Client: The site centres on a glutamate in an exposed strand, with both its side chain and its backbone within a binder's reach. It belongs to a bacterial biotin-requiring enzyme, possibly a single domain of it, and the binder is a nanobody.

Target: MIDVVMPQLGEDIAEATVSQWLVRVGDAVVKDQPLLEVETSKADVEIPSPTNGVVEAIVAAVGATVAKGDLLCRIDETRTG

Starting nanobody: EVQLVESGGGVVQPGGSLRLSCAASGFTDSDSAMYWYRQAAGIERELIASIYRSGTTYYVDSVKGRFTISRDNSENTMYLQMNSLRAEDTGLYYCAKGLYYDGAIFRPKPGRYYWGQGTLVTVSS

This is the structural model for those sequences.
């Protein structure tokens, strides 16, 4: 089980808002596949999967404010699509 | 200098089809994410389709099943096949390039860099 957390988004972006999930629980994903979009004042940012696997849980809801290290979702890397 | 040039827009009747192209110059690899946006008069620009380095695609619900994004990396060209067009699809269609950076994909806010100038699609009954 892999925790997908909010990465550092450059030096002056402390937080972002989850604008859209691009996958659902139960979806098979591959490494580098975008999982969600977050919105900042400077850019729209998509967060890719760090691994192949199946989306186990979505934790950060659309509209949530997320900062570096916040849990976004979990991927079961022992299952492949 | 990176340049994006859209083409393929035009006037079409409802139910018709168009194929948009986005030709890229100044970069030559599949290392980018590419996007189609549209903007109707008086409405903010909306993302409608994406294609990523992995080959994964995304579509908003309003176009899912009708539009298909694709990319030919050997020609540095992205396409949007638009079928079953409706009057509400009328608008200016833009392509844009995203950058893979620090474990994320960044799309700059609208401006002249990393965006095309648009191609007009008019669906009129």
């Amino acid at each position: 089980m892999i925790d997908v957390v909010m990465p550092q988004l450059g030096e002056d972006i402390a937080e972002a808002t989850v604008s859209q999930w691009l996958v659902r629980v139960g979806d098979a994903v591959v490494k580098d596949q975008p999982l969600l979009e977050v919105e900042t004042s400077k850019a729209d940012v998509e967060i890719p999967s760090p691994t192949n696997g199946v989306v186990e849980a979505i934790v950060a809801a659309v509209g949530a404010t997320v900062a570096k290290g916040d849990l976004l979702c979990r991927i079961d890397e022992t299952r492949t699509g | 200098e990176v340049q994006l040039v859209e083409s393929g827009g035009g006037v079409v009747q409802p139910g018709g089809s168009l194929r948009l192209s986005c030709a890229a110059s100044g970069f030559t690899d599949s290392d980018s994410a590419m996007y189609w946006y549209r903007q109707a008069a008086g409405i903010e620009r909306e993302l409608i389709a994406s294609i990523y380095r992995s080959g994964t695609t995304y579509y908003v619900d309003s176009v899912k099943g009708r539009f298909t994004i694709s990319r030919d990396n050997s020609e540095n060209t992205m396409y949007l096949q638009m079928n079953s067009l409706r009057a509400e699809d009328t608008g200016l269609y833009y392509c844009a390039k995203g950058l893979y950076y620090d474990g994320a994909i960044f799309r700059p806010k609208p401006g002249r860099y990393y965006w095309g100038q648009g191609t007009l699609v008019t669906v009129s009954s």

Consultant: Every structure and outcome here is a computed prediction, and none comes from an assay. Numbering runs sequentially along each chain, without an antibody scheme, which makes that glutamate Glu46.

Client: Round 1 makes Y58R in CDR2 and K109R in CDR3. Tyr58 hydrogen-bonds to the target's Gln20 and rests on Leu22. Lys109 pairs with the target's Glu39 and Asp44, bonds to the Thr40 backbone, and lies against Lys42 and Ala43.

Consultant: Together they are predicted to stabilize the complex, and both enter the running best. Arg58 stays on Leu22 and bonds to its backbone, while Arg109 keeps the lysine's contacts except Glu39. Added positive charge may suit this acidic surface, but neither substitution is isolated.

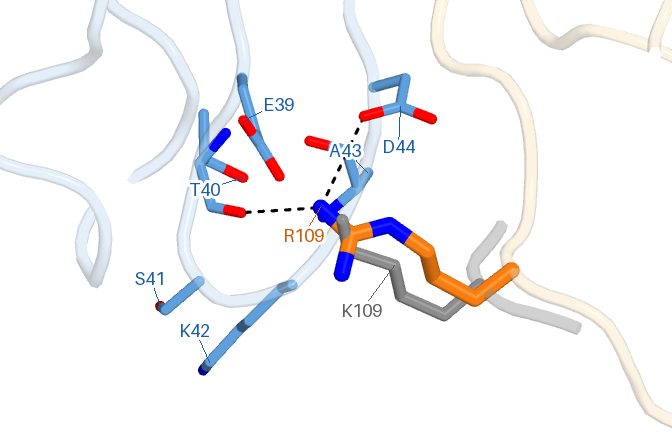
K109R beside target residues Glu39 to Asp44, with the old side chain gray, the new one orange and the target blue. Here and below, any dashes link polar atoms that lie close in one sampled model; the discussion ignores those that don't recur across predictions.

Client: Round 2 tries R58F and R109K, replacing the arginines on the target's Leu22 and its Thr40 to Asp44 stretch.

Consultant: The pair is predicted to destabilize the complex greatly. Phe58 still meets Leu22 but cannot bond to its backbone, and Lys109 retains only Ala43 and Asp44. Either loss could matter.

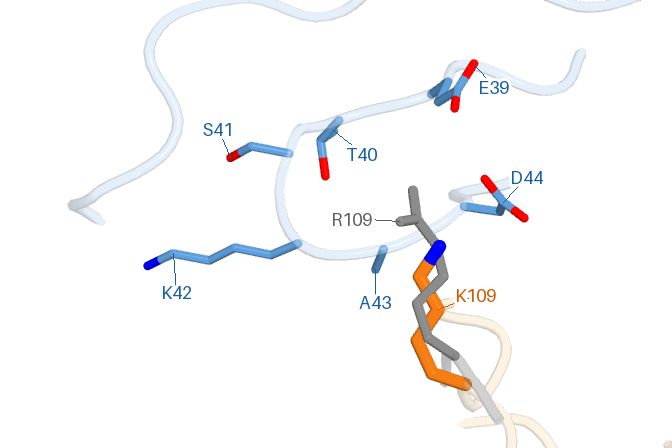
R109K with target residues Glu39 to Asp44.

Client: What about R109K with F106Y in round 3? Phe106 sits against the target's Leu9 and Val45.

Consultant: Predicted stability is about the same, so the running best stands. Tyr106 covers the same hydrophobic patch, and Lys109 keeps the arginine's contacts. That suggests position 58 is the larger problem in round 2.

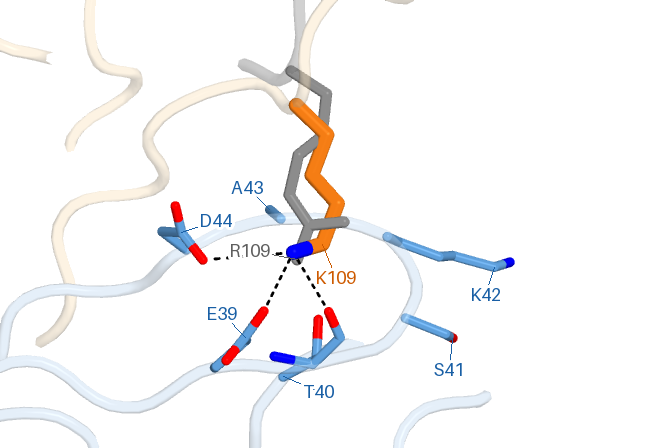
R109K alongside the target's Glu39 to Asp44 segment.

Client: Round 4 brings S54Q and R58L. Ser54 lies on the target's Asp32 and Gln33, and Arg58 holds Leu22.

Consultant: These are predicted to destabilize the complex severely. Gln54 only grazes the target's Lys31 and Asp32, Leu58 hardly reaches Pro34, and the binder's Thr56 leaves Gln33. CDR2 appears to lose its seating.

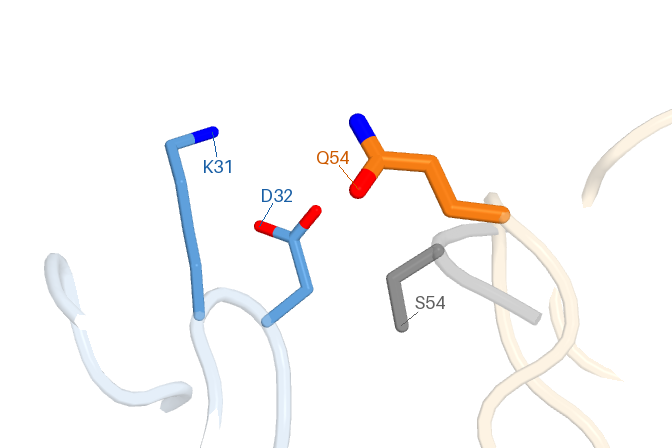
S54Q near the target's Lys31 and Asp32, with the old binder laid onto the new pose.

Client: Round 5 combines R58S, again at the Leu22 contact, with G103A. Gly103 skims the target's Pro7 and Pro48.

Consultant: A large destabilization is predicted. No reliable bound arrangement emerges, so contacts cannot say which substitution is responsible.

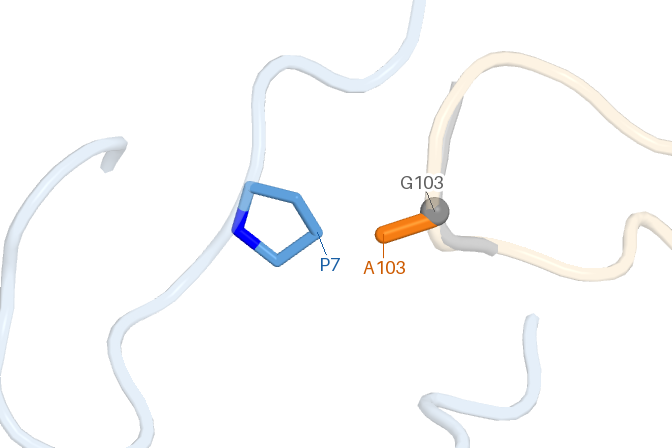
G103A near the target's Pro7.

Client: Round 6 returns to the arginines facing the target's Leu22 and Asp44, with R58N and R109K.

Consultant: This is predicted to destabilize the complex. Asn58 scarcely meets Leu22, although Lys109 recovers its starting contacts and the binder's Arg53 gains a salt bridge to the target's Asp32. Since lysine is tolerated in round 3, asparagine's short reach is the likelier cause.

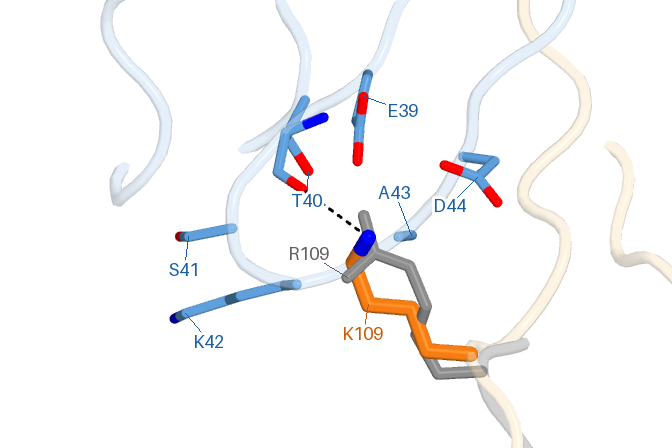
R109K facing target residues Glu39 to Asp44.

Client: Round 7 makes D102N and R112D. Asp102 brushes the target's Pro7 and Gln8, while Arg112 has no lasting target contact.

Consultant: They are predicted to stabilize the complex, and both carry forward. Asn102 hydrogen-bonds to the Gln8 backbone, plausibly because an amide can donate a bond where a carboxylate cannot. The binder's Arg58 trades its Leu22 backbone bond for a salt bridge with Glu46, and its Ile105 stops packing against that glutamate. Each substitution's share is unknown.

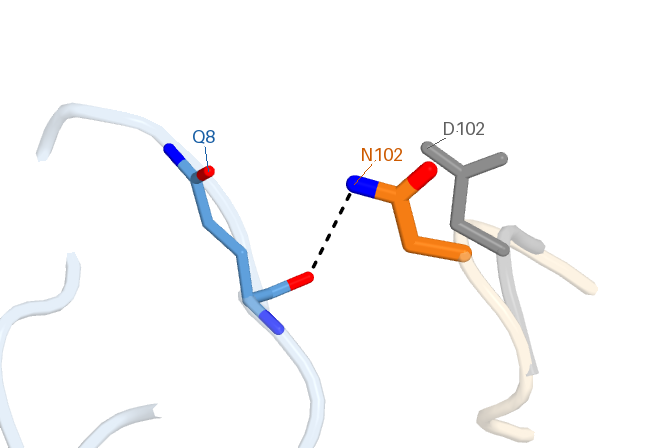
D102N beside the target's Gln8.

Client: How do Y35H and G103L fare in round 8? Tyr35, in CDR1, touches and hydrogen-bonds to the target's Glu46, and Gly103 lies near Pro7 and Pro48.

Consultant: They are predicted to destabilize the complex sharply, leaving the binder's placement uncertain. Histidine may be too short to reach Glu46, but there are no dependable contacts to confirm that.

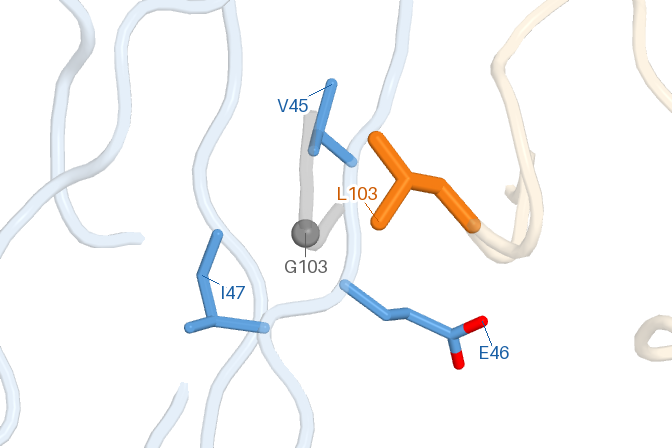
G103L near the target's Val45, Glu46 and Ile47, with the variant laid onto the earlier design's pose.

Client: Round 9 tests Y101F and R109T. Tyr101 leans on the target's Leu9. Arg109 now bonds to the target backbone at Thr40, Ser41 and Lys42, and lies against Lys42 and Ala43.

Consultant: The prediction is essentially unchanged, and neither is kept. Phe101 still meets Leu9, while Thr109 retains only Ala43. Those backbone bonds therefore seem dispensable.

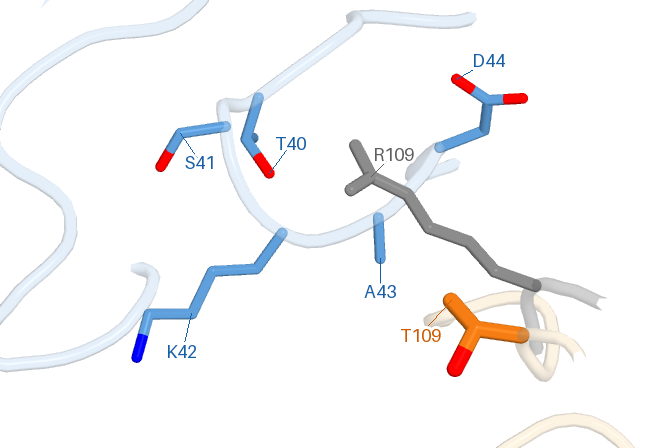
R109T with target residues Thr40 to Asp44.

Client: Round 10 pairs T56N with Y101H. Thr56 contacts the target's Gln33 and Pro34, and Tyr101 its Leu9.

Consultant: This is predicted to neither stabilize nor destabilize the complex appreciably, so the running best stays. Asn56 keeps Gln33 alone, and His101 only grazes Leu9. The lost packing is probably peripheral.

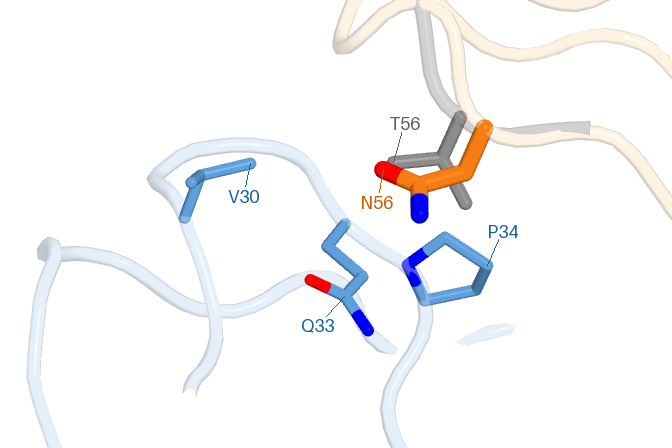
T56N among the target's Val30, Gln33 and Pro34.

Client: Round 11 has Y52F and I105L. Tyr52 rests on the target's Pro34 and Glu46 and hydrogen-bonds to the latter. Ile105 bonds to Glu46 backbone to backbone.

Consultant: The substitutions are predicted to destabilize the complex. Leu105 preserves the backbone bond and packs against Glu46, but Phe52 keeps only Pro34. The binder's Tyr35 also loses its Glu46 bond, Thr56 its Pro34 contact and Arg109 its Thr40 bond. The missing hydroxyl likely unsettles the network around the glutamate, though it is not tested alone.

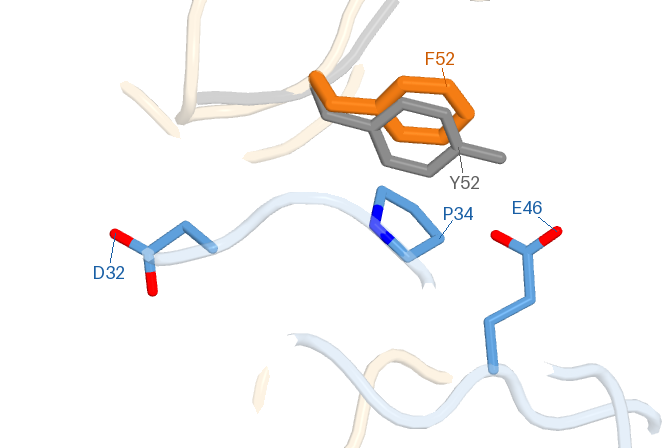
Y52F with the target's Asp32, Pro34 and Glu46.

Client: In round 12, D29I and Y113P replace binder residues that make no persistent contact with the target.

Consultant: The pair is predicted to stabilize the complex and joins the running best. Neither new residue steadily touches the target. Elsewhere, the binder's Arg53 pairs with Asp32 and its Ile105 packs against Glu46 and Pro48, while its Thr56 loses Pro34, Arg107 a salt bridge to Glu46, and Arg109 the Thr40 bond. Altered loop shape is possible, but the contacts do not clearly explain the gain.

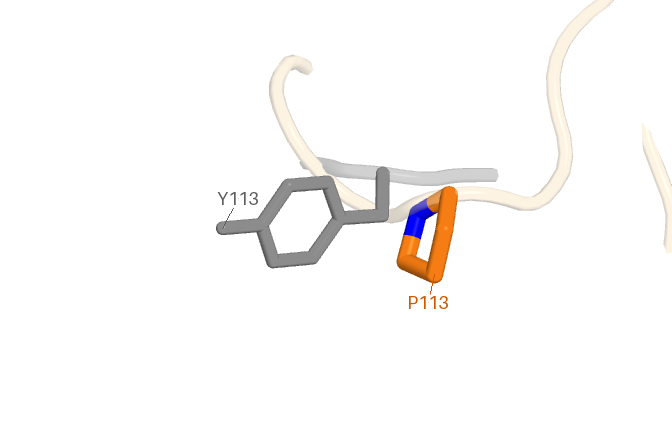
Y113P, with no target residue near enough to be drawn.

Client: Round 13 introduces A104K and R109D. Ala104 lightly touches the target's Pro7, Leu9 and Val45 through Pro48. Arg109 bonds to the Lys42 backbone and rests on Ala43.

Consultant: The complex is predicted to be strongly destabilized. Lys104 presses against Pro7, Leu9 and Val45 and bonds to the Gln8 backbone, while Asp109 just brushes Lys42. The binder's Ser54 and Tyr100 gain contacts, but its Asn102 loses the Gln8 bond, Phe106 loses Leu9, and Arg107 loses its backbone bond to Asp44. Lysine may crowd CDR3, and aspartate may be repelled by nearby target acids.

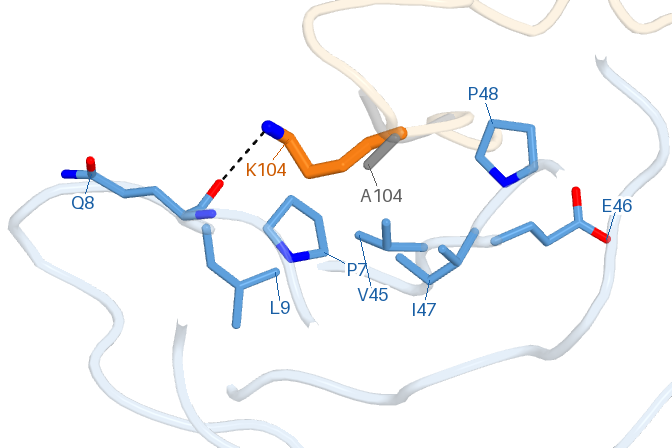
A104K among target residues Pro7 to Leu9 and Val45 to Pro48.

Client: And G103M with R107K in round 14? Gly103 skims the target's Pro7 and Pro48. Arg107 forms salt bridges with the target's Glu37 and Asp44, bonds to the Asp44 backbone, and lies along Asp44 and Glu46.

Consultant: Predicted stability holds roughly level, and neither is adopted. Met103 touches the prolines just as lightly, so glycine seems unnecessary there. Lys107 gives up only the Asp44 salt bridge, suggesting that another long cation can serve.

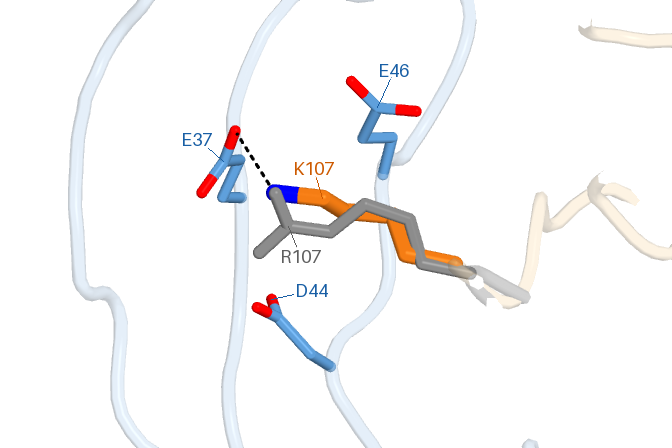
R107K with the target's Glu37, Asp44 and Glu46.

Client: Round 15 makes S54D and R107G. Ser54 sits on the target's Asp32, and Arg107 spans that same acidic cluster.

Consultant: This is predicted to destabilize the complex greatly. Gly107 keeps only the backbone bond, and Asp54 remains against Asp32. Lost salt bridges and repulsion between like charges could both contribute.

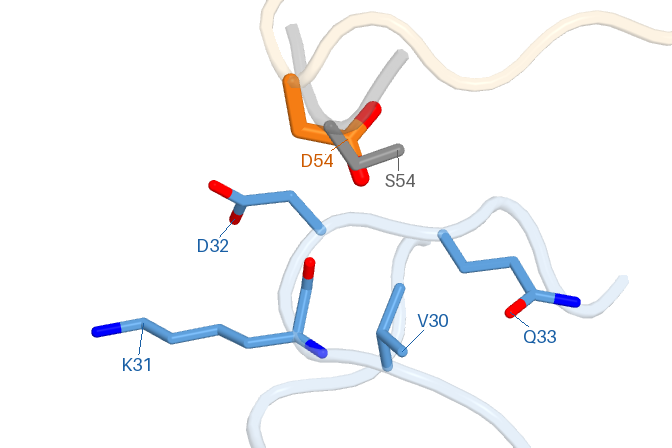
S54D beside target residues Val30 to Gln33.

Client: Round 16 tries A104E and I105Q. Ala104 faces the target's patch around Leu9 and Val45, while Ile105 bonds to the Glu46 backbone and covers Glu46 and Pro48.

Consultant: Severe destabilization is predicted, with no trustworthy pose to interpret. Polar side chains may suit that largely hydrophobic patch poorly, especially an acid near Glu46.

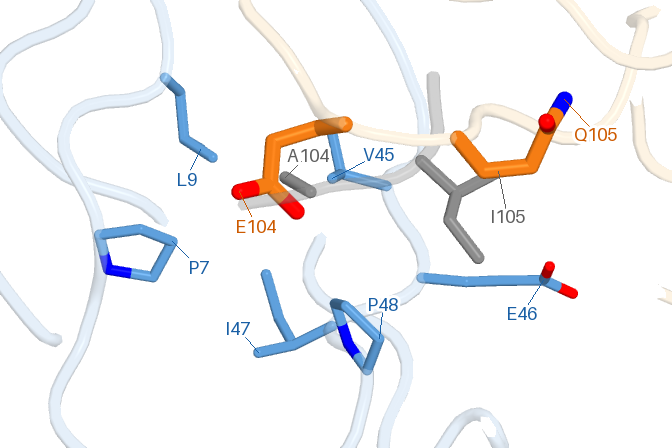
A104E and I105Q with the target's Pro7, Leu9 and Val45 to Pro48.

Client: Which design is best overall?

Consultant: The one from round 12, carrying D29I, Y58R, D102N, K109R, R112D and Y113P. Its complex is predicted to be far more stable than the starting one, and its interface is modelled with confidence.

Its sequence: EVQLVESGGGVVQPGGSLRLSCAASGFTISDSAMYWYRQAAGIERELIASIYRSGTTRYVDSVKGRFTISRDNSENTMYLQMNSLRAEDTGLYYCAKGLYYNGAIFRPRPGDPYWGQGTLVTVSS

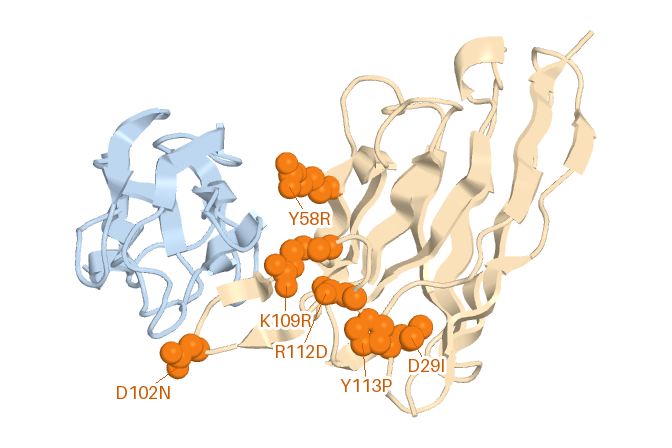
The whole final complex, with the target pale blue, the binder pale orange and side chains that differ from the start as orange spheres.

Client: So what does this target want from a binder?

Consultant: The predictions favor hydrogen-bond donors and positive charge around the target's Glu37, Asp44 and Glu46. On the binder, that means tyrosines at 35 and 52, arginine at 58, and arginine or lysine at 107. They also favor a CDR3 that pairs its backbone with the target strand through 105 and 107, with a small residue at 104, a hydrophobic one at 105, an aromatic at 106 and probably an amide at 102. Positions 56, 101 and 109 look more forgiving.

Because substitutions come in pairs, these preferences are inferences. The predictions argue against replacing Arg58, removing the hydroxyls aimed at Glu46, enlarging 104, stripping the charge from 107, or placing acids at 54, 104 or 109, close to the target's own.